# Designing a minibinder for a YtzH-like protein

The target is a YtzH-like protein from Sporolactobacillaceae: MSLTANDRLNLIKDILRTHHLDGAASSSEYQQLYRTAQTLINDSNEQVTNANETLQAISDYSAKGMSLSGYDDHITENKDNLNSWLQTLNHNHPSKGWFAQRL

The starting minibinder is: DEFSVEEAVEIIKSLLERARAAFPGDPRARKLIDAIVKKVAAAEEVYRRGAGGGKDPDLRRSFRSAKLYVLEIIDQ

A model of the two together, with the target as the first chain:
């Protein structure tokens, strides 16, 4: 029982949103993000082929993050990248947002 | 950037069922899943008691954290 490609893309989006919106990260989030991005890159499934450059950039961002002891500067430096990556992933693989607000 | 507590709970419950199916009869996984179920229920109660709770960043972080943790269990 493993995660689907869609599950993995949604996981990446959720972590990136955490970094972008809340300005907070953890080492485990970077490890999870790196592993998940690499799995998608190495798995030649059709669902992610148009996003490989973005997935590679996210993988590089995650690898750097894993090497740090503090994440605030890394998040700030990549603030525009985080937004751009989310836009690309949403365009290529749209998801219904659980961020739709009610009450 | 809208957050839906109802949708988040539905997604997390679905992921919890997948986690149960991935590790049937595993007492460690069951204990972790039960802890997440309790945390989600507590966060839901906070949401329903607070008139503007859906915009509370701490509440959003709680549901997001629960989702990420369940996904980590499934991906073991």
């Amino acid at each position: 029982m493993s995660l689907t490609a869609n599950d993995r893309l949604n996981l990446i989006k959720d972590i990136l949103r955490t970094h972008h919106l809340d300005g907070a990260a953890s080492s485990s989030e970077y490890q999870q993000l790196y592993r998940t991005a690499q799995t998608l890159i190495n798995d030649s499934n059709e669902q992610v082929t148009n996003a490989n450059e973005t997935l590679q950039a996210i993988s590089d961002y995650s690898a750097k993050g894993m090497s740090l002891s503090g994440y605030d500067d890394h998040i700030t430096e990549n603030k525009d990248n985080l937004n751009s990556w989310l836009q690309t992933l949403n365009h290529n693989h749209p998801s219904k947002g659980w961020f739709a607000q009610r009450l | 950037d809208e957050f839906s507590v109802e949708e988040a709970v539905e997604i997390i419950k679905s992921l919890l069922e997948r986690a149960r199916a991935a590790f049937p009869g595993d007492p460690r996984a069951r204990k972790l899943i039960d802890a997440i179920v309790k945390k989600v229920a507590a966060a839901e109660e906070v949401y329903r008691r607070g008139a503007g709770g859906g915009k509370d960043p701490d509440l959003r972080r709680s549901f997001r954290s629960a989702k990420l943790y369940v996904l980590e269990i499934i991906d073991q």

All structures and binding changes here come from computer prediction, not from lab measurement.

1. What does R18L/D75A do to the starting design? The binder's Arg18 forms a salt bridge with target Asp7, while its Asp75 pairs with target Arg8 and Arg35 and touches Leu3. The mutant is predicted to bind more weakly. It cannot be placed reliably on the target, perhaps because neutral side chains give up those charge pairs.

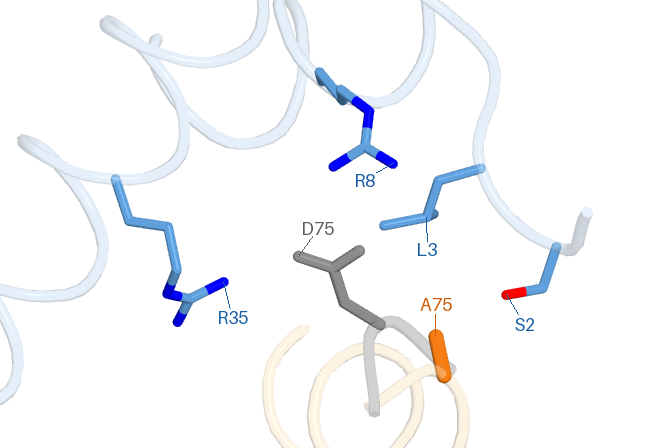
D75A near target Leu3, Arg8 and Arg35, with the old side chain gray, the new one orange and target residues blue. Throughout, dashed lines are the polar contacts of just the one model drawn; the text follows the consensus of the predictions, so the two can differ.

2. How does F63Y fare? Phe63, in the binder's third helix, only grazes target Trp98. Computed binding goes down. The binding mode becomes uncertain, and so faint a contact does not explain why an added hydroxyl matters.

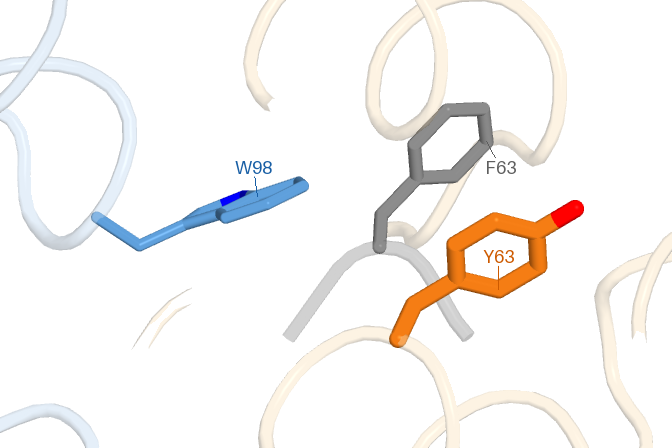
F63Y beside target Trp98.

3. What about F3Q/A8G? The binder's Phe3, in its opening loop, rests on target Trp98 and Phe99, and Ala8 in the first helix also meets Trp98. The result is a predicted loss. No dependable complex emerges; losing the aromatic ring could be responsible, as could putting flexible glycine in a helix.

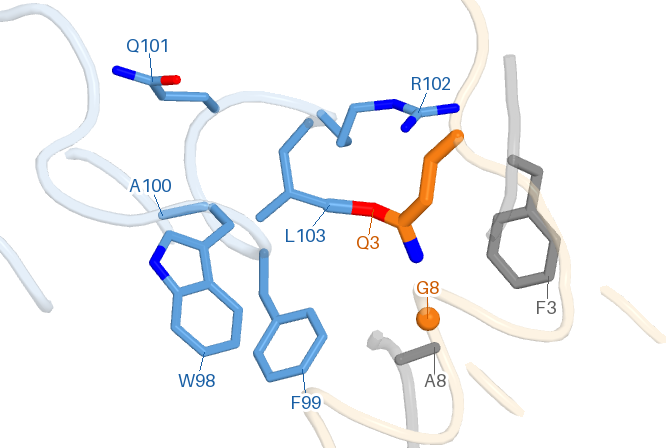
F3Q/A8G near target Trp98 and Phe99.

4. And F3Q/A51M? This replaces the same ring along with the binder's Ala51, a loop residue with no lasting target contact. Predicted binding is weaker. Placement is again uncertain. The shared F3Q is the natural suspect, though it is never tested alone.

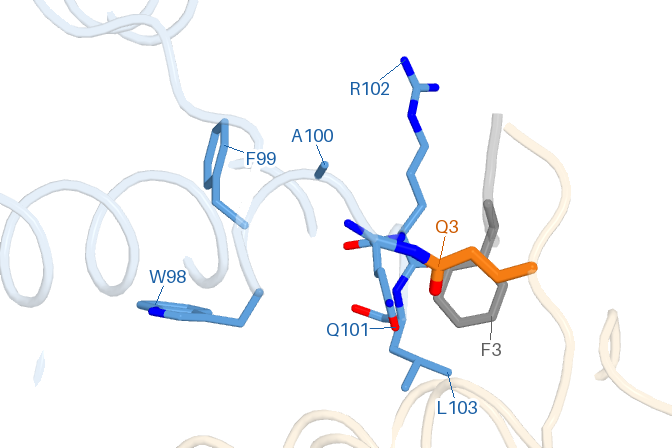
F3Q near target Trp98 and Phe99.

5. What happens with L68I/L71F? In the binder's third helix, Leu68 lies against target Ile15 and Leu71 against Leu11. This mutant is predicted to bind more tightly and becomes the current lead. Ile68 keeps Ile15 and adds Glu29, while Phe71 spreads across target Leu3, Asp7, Arg8 and Leu11. Broader packing plausibly outweighs the loss of binder Arg61's salt bridge to target Asp22.

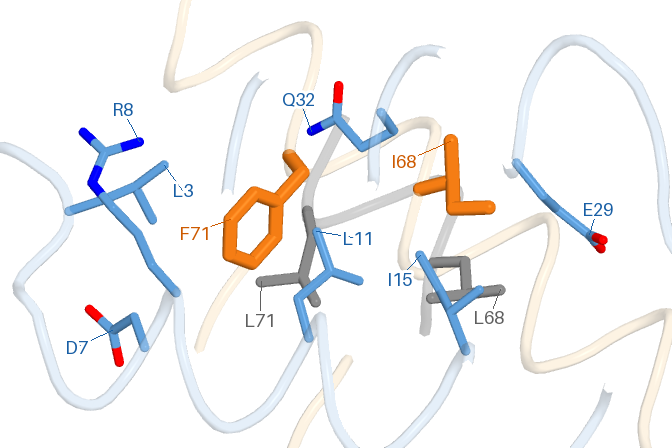
L68I/L71F among target Leu3, Asp7, Arg8, Leu11, Ile15 and Glu29.

6. How does I11N compare? Ile11, in the binder's first helix, sits against target Gly97 and Trp98. The predicted gain is large, and the change is kept. Asn11 stays against Trp98 and hydrogen-bonds to it, while binder Arg64 gains contact with target Ile15. The amide probably supplies a directional interaction that isoleucine cannot.

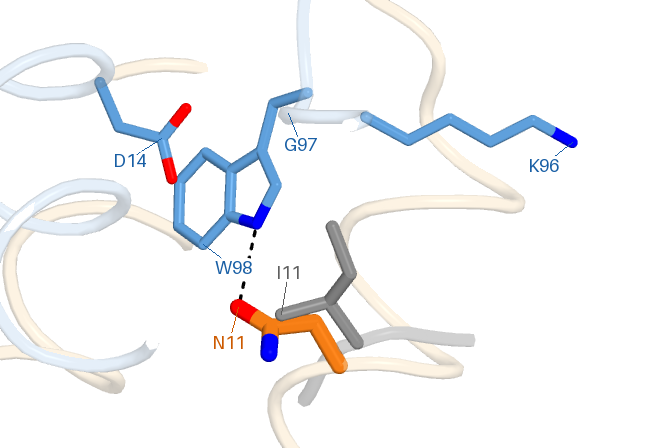
I11N beside target Gly97 and Trp98.

7. What comes of K67I/I74R? The binder's Lys67 touches target Leu11 and Trp98 and pairs with Asp14, and its Ile74 contacts target Leu3. Computed binding goes down sharply. The complex is too uncertain to read, but isoleucine offers Asp14 no polar partner, and arginine brings charge to a greasy contact. Either could hurt.

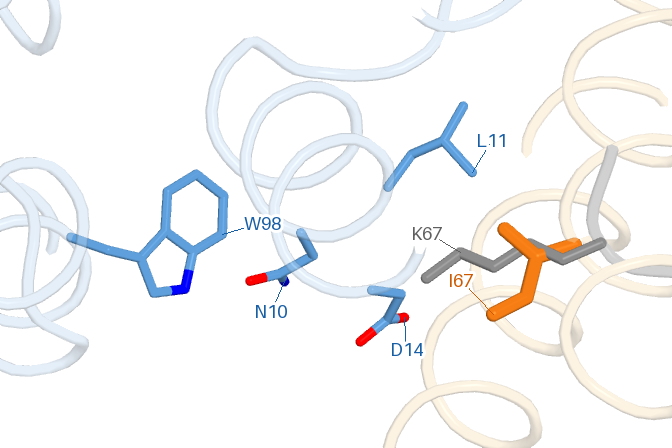
K67I near target Asn10, Leu11, Asp14 and Trp98.

8. What about D1S/K67H? This replaces Lys67 again, along with the binder's Asp1, which forms a salt bridge with target Arg17. Predicted binding is stronger, making this the current lead. His67 lies against target Asn10, Leu11 and Asp14 and hydrogen-bonds to Asp14, suggesting that a neutral donor can serve here. Ser1 only skims the target. Binder Phe71 and Glu72 now engage target Gln32, while the opening loop lets go of Trp98 and Phe99. Neither change can take sole credit.

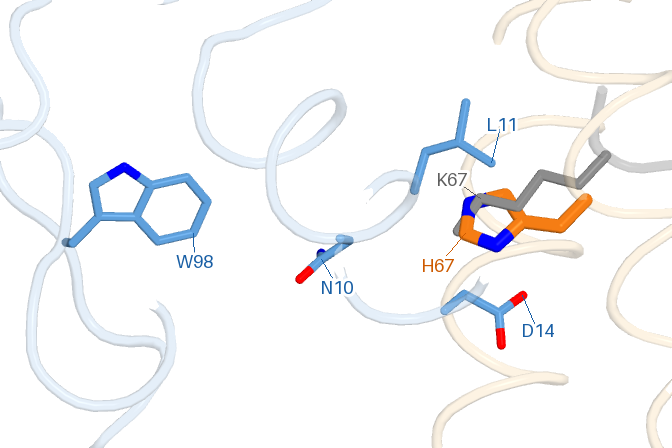
K67H near target Asn10, Leu11, Asp14 and Trp98.

9. What does R60E/R64K do? Both of these third-helix binder arginines pair with target Asp22. Arg60 also touches Thr18 and Leu21, while Arg64 contacts Ile15, hydrogen-bonds to Thr18 and pairs with Glu29. The outcome is a large predicted loss. Glu60 puts negative charge beside Asp22, and Lys64 keeps the Glu29 bridge but loses the Asp22 bridge and Thr18 hydrogen bond. Repulsion likely compounds the missing attraction.

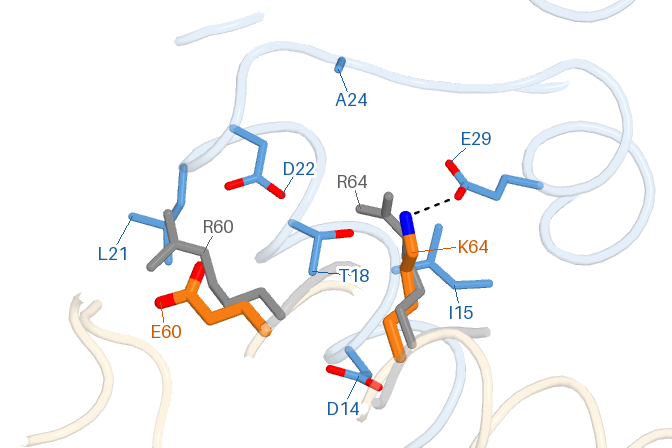
R60E/R64K near target Thr18, Leu21, Asp22 and Glu29.

10. How does S1M/P57L fare? The binder's Ser1 brushes target Arg17, Leu21 and Asn83, and Pro57 in the third helix just reaches Asp22. The mutant is predicted to bind more weakly. Met1 settles against target Arg17 and Leu57 against Asp22. Greasy side chains may be poor company for these charged residues.

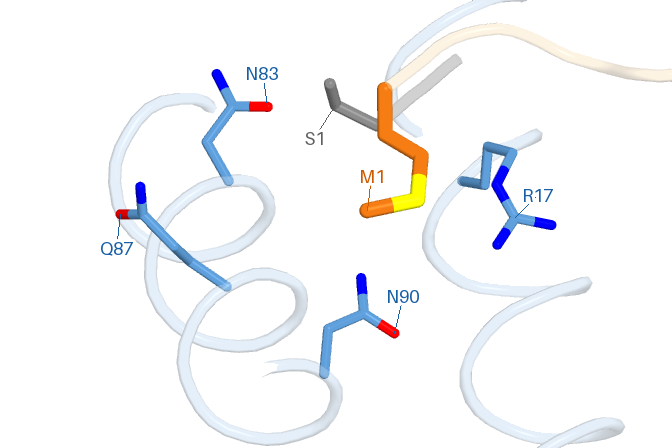
S1M near target Arg17 and Asn83.

11. And F3V/A22Y? The binder's Phe3 now rests on target Arg17, while Ala22 in the first helix grazes target Met1. Computed binding goes down. Tyr22 touches Met1 and hydrogen-bonds to its backbone, but Val3 holds no steady contact, and binder Phe71 and Glu72 lose target Gln32. Those losses may outweigh the new bond.

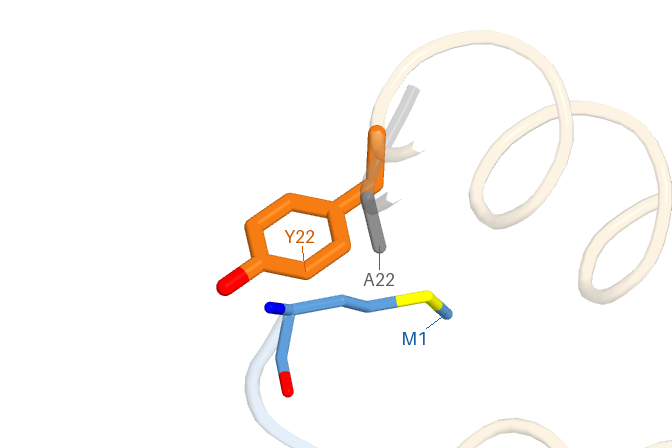
A22Y beside target Met1.

12. What happens with L15I/R64K? Leu15, in the binder's first helix, lightly touches target Leu3 and Asp7, and Arg64 bridges Asp22 and Glu29. Predicted binding is weaker. Ile15 sits more firmly on its neighbours and Lys64 keeps most of arginine's partners, but the Asp22 bridge and the Gln32 contacts disappear. Lysine's single amino group seems less able to span both acids.

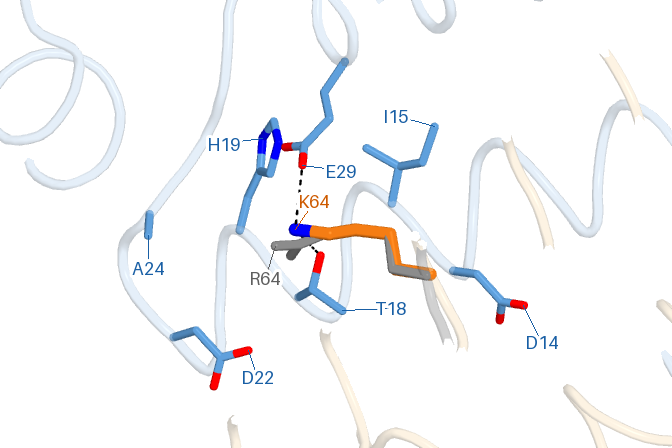
R64K near target Ile15, Thr18, Asp22 and Glu29.

13. What about R64N/F71D? Besides Arg64 with its salt bridges, this replaces the binder's Phe71, which covers target Leu3, Arg8, Leu11 and Gln32. The predicted loss is large. No reliable arrangement is found. Asparagine is probably too short and uncharged to hold the acids, and aspartate ill suited to the leucines.

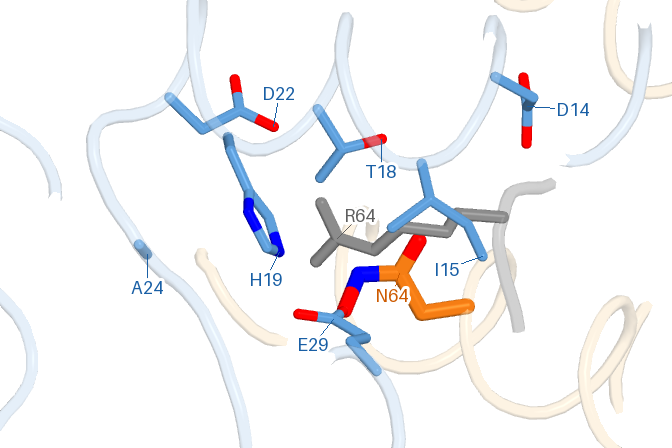
R64N near target Thr18, Asp22 and Glu29.

14. How does A8V/R18K compare? In the binder's first helix, Ala8 no longer has a steady target contact, and Arg18 pairs with target Asp7. The mutant is predicted to bind more tightly and takes over as the current lead. Lys18 preserves the bridge, and Val8 just reaches target Asp14. Binder Asn11 gains a hydrogen bond to target Asn10, and Phe3 meets Thr18. A better-seated helix is possible, although these added contacts also appear in mutants with predicted losses.

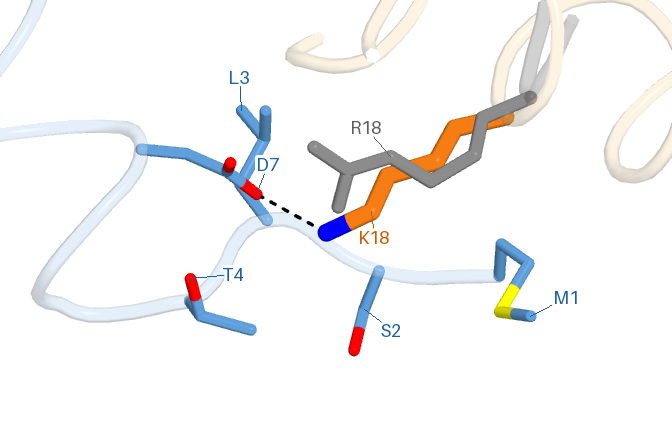
R18K near target Met1, Ser2 and Asp7.

15. What comes of F3Y/I74V? The binder's Phe3 lies on target Thr18, and its Ile74 on target Leu3. Computed binding goes up, and both changes carry forward. Tyr3 extends to target Leu21, Val74 retains Leu3, and binder Lys18 adds a hydrogen bond to the backbone of target Ser2. Tyrosine's longer reach may help, though the two changes are not separated.

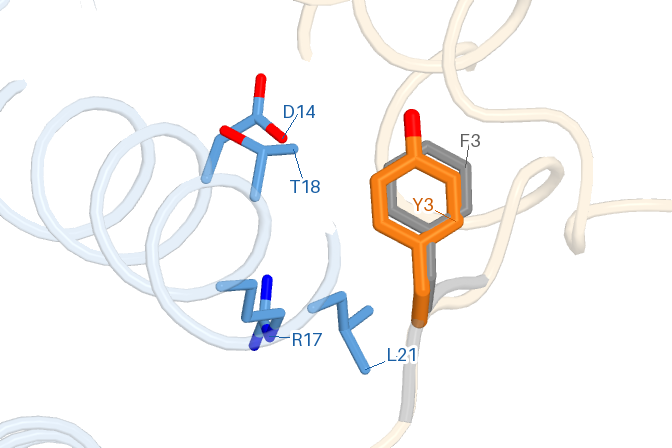
F3Y near target Thr18 and Leu21.

16. What does E7D do? Glu7, in the binder's first helix, forms a salt bridge with target Arg17. Predicted binding is about the same, so the current lead stays. The shorter Asp7 loses the bridge and only brushes target Lys96, suggesting that this pairing contributes little.

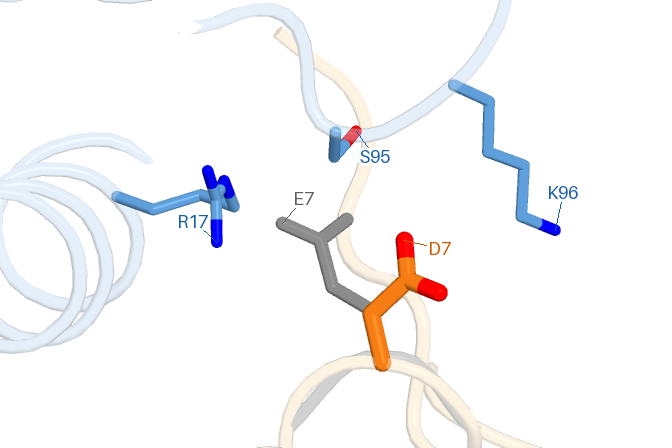
E7D near target Arg17 and Lys96.

17. How does R60M/V74F fare? The binder's Arg60 touches target Thr18 and Leu21 and pairs with Asp22, while Val74 meets Leu3. This is a predicted loss. Met60 touches Leu21 and Asp22 without a salt bridge, and Phe74 still contacts Leu3. Hydrogen bonds from binder Asn11 and Lys18 vanish too. The missing charge is a likely cause, though the bulky ring may contribute.

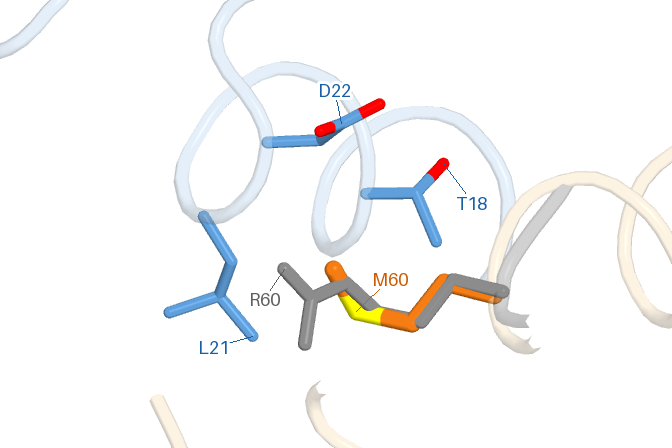
R60M near target Thr18, Leu21 and Asp22.

18. And E2R/A21P? The binder's Glu2, in the opening loop, grazes target Arg17, and Ala21 in the first helix grazes Met1. The mutant is predicted to bind far more weakly. Arg2 remains marginal and Pro21 has no steady contact, which explains little. Proline may distort the helix, or Arg2 may repel target Arg17.

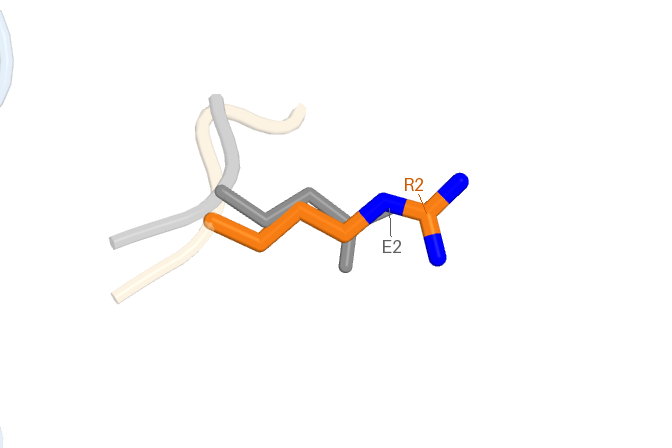
E2R, with no target residue close enough to be drawn.

The best design overall is mutant 15, which carries D1S/F3Y/A8V/I11N/R18K/K67H/L68I/L71F/I74V. It has a confidently modelled interface and is predicted to bind far more tightly than the start.

Its sequence is: SEYSVEEVVENIKSLLEKARAAFPGDPRARKLIDAIVKKVAAAEEVYRRGAGGGKDPDLRRSFRSAHIYVFEIVDQ

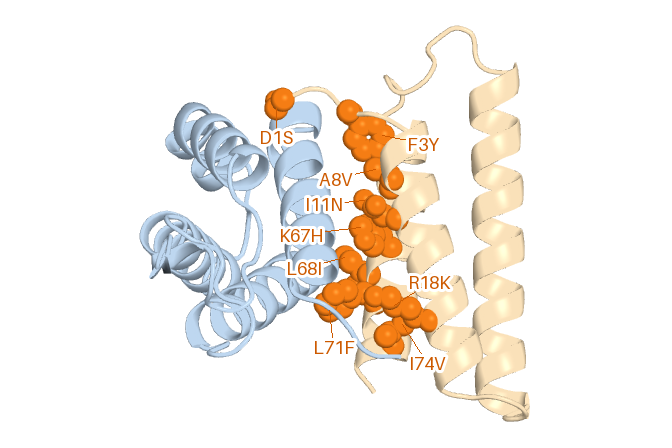
The final complex, with the target pale blue, the binder pale orange and side chains that differ from the start as orange spheres.

So what does this target want? The predictions favor a binder whose third helix carries most of the interface, with arginines at 60 and 64 facing target Asp22 and, for Arg64, Thr18 and Glu29 as well. Position 67 suits a hydrogen-bond donor such as histidine for target Asp14. Hydrophobic side chains follow: isoleucine at 68 for target Ile15, phenylalanine at 71 for Leu3 and Leu11, and a modest one such as valine at 74 for Leu3.

Nearer the binder's N-terminus, they favor an aromatic ring at 3 over target Thr18 and Leu21, a positive charge at 18 for target Asp7, and asparagine at 11. That asparagine gives the clearest single-change predicted gain, although its partner shifts from target Trp98 to Asn10 along the way.

The predictions argue against removing or reversing the charge facing target Asp22, shortening binder Arg64, putting charges on the leucine patch, and placing proline or glycine in the first helix. Most of these lessons come from paired changes, so they are firmer for the combinations than for any one residue.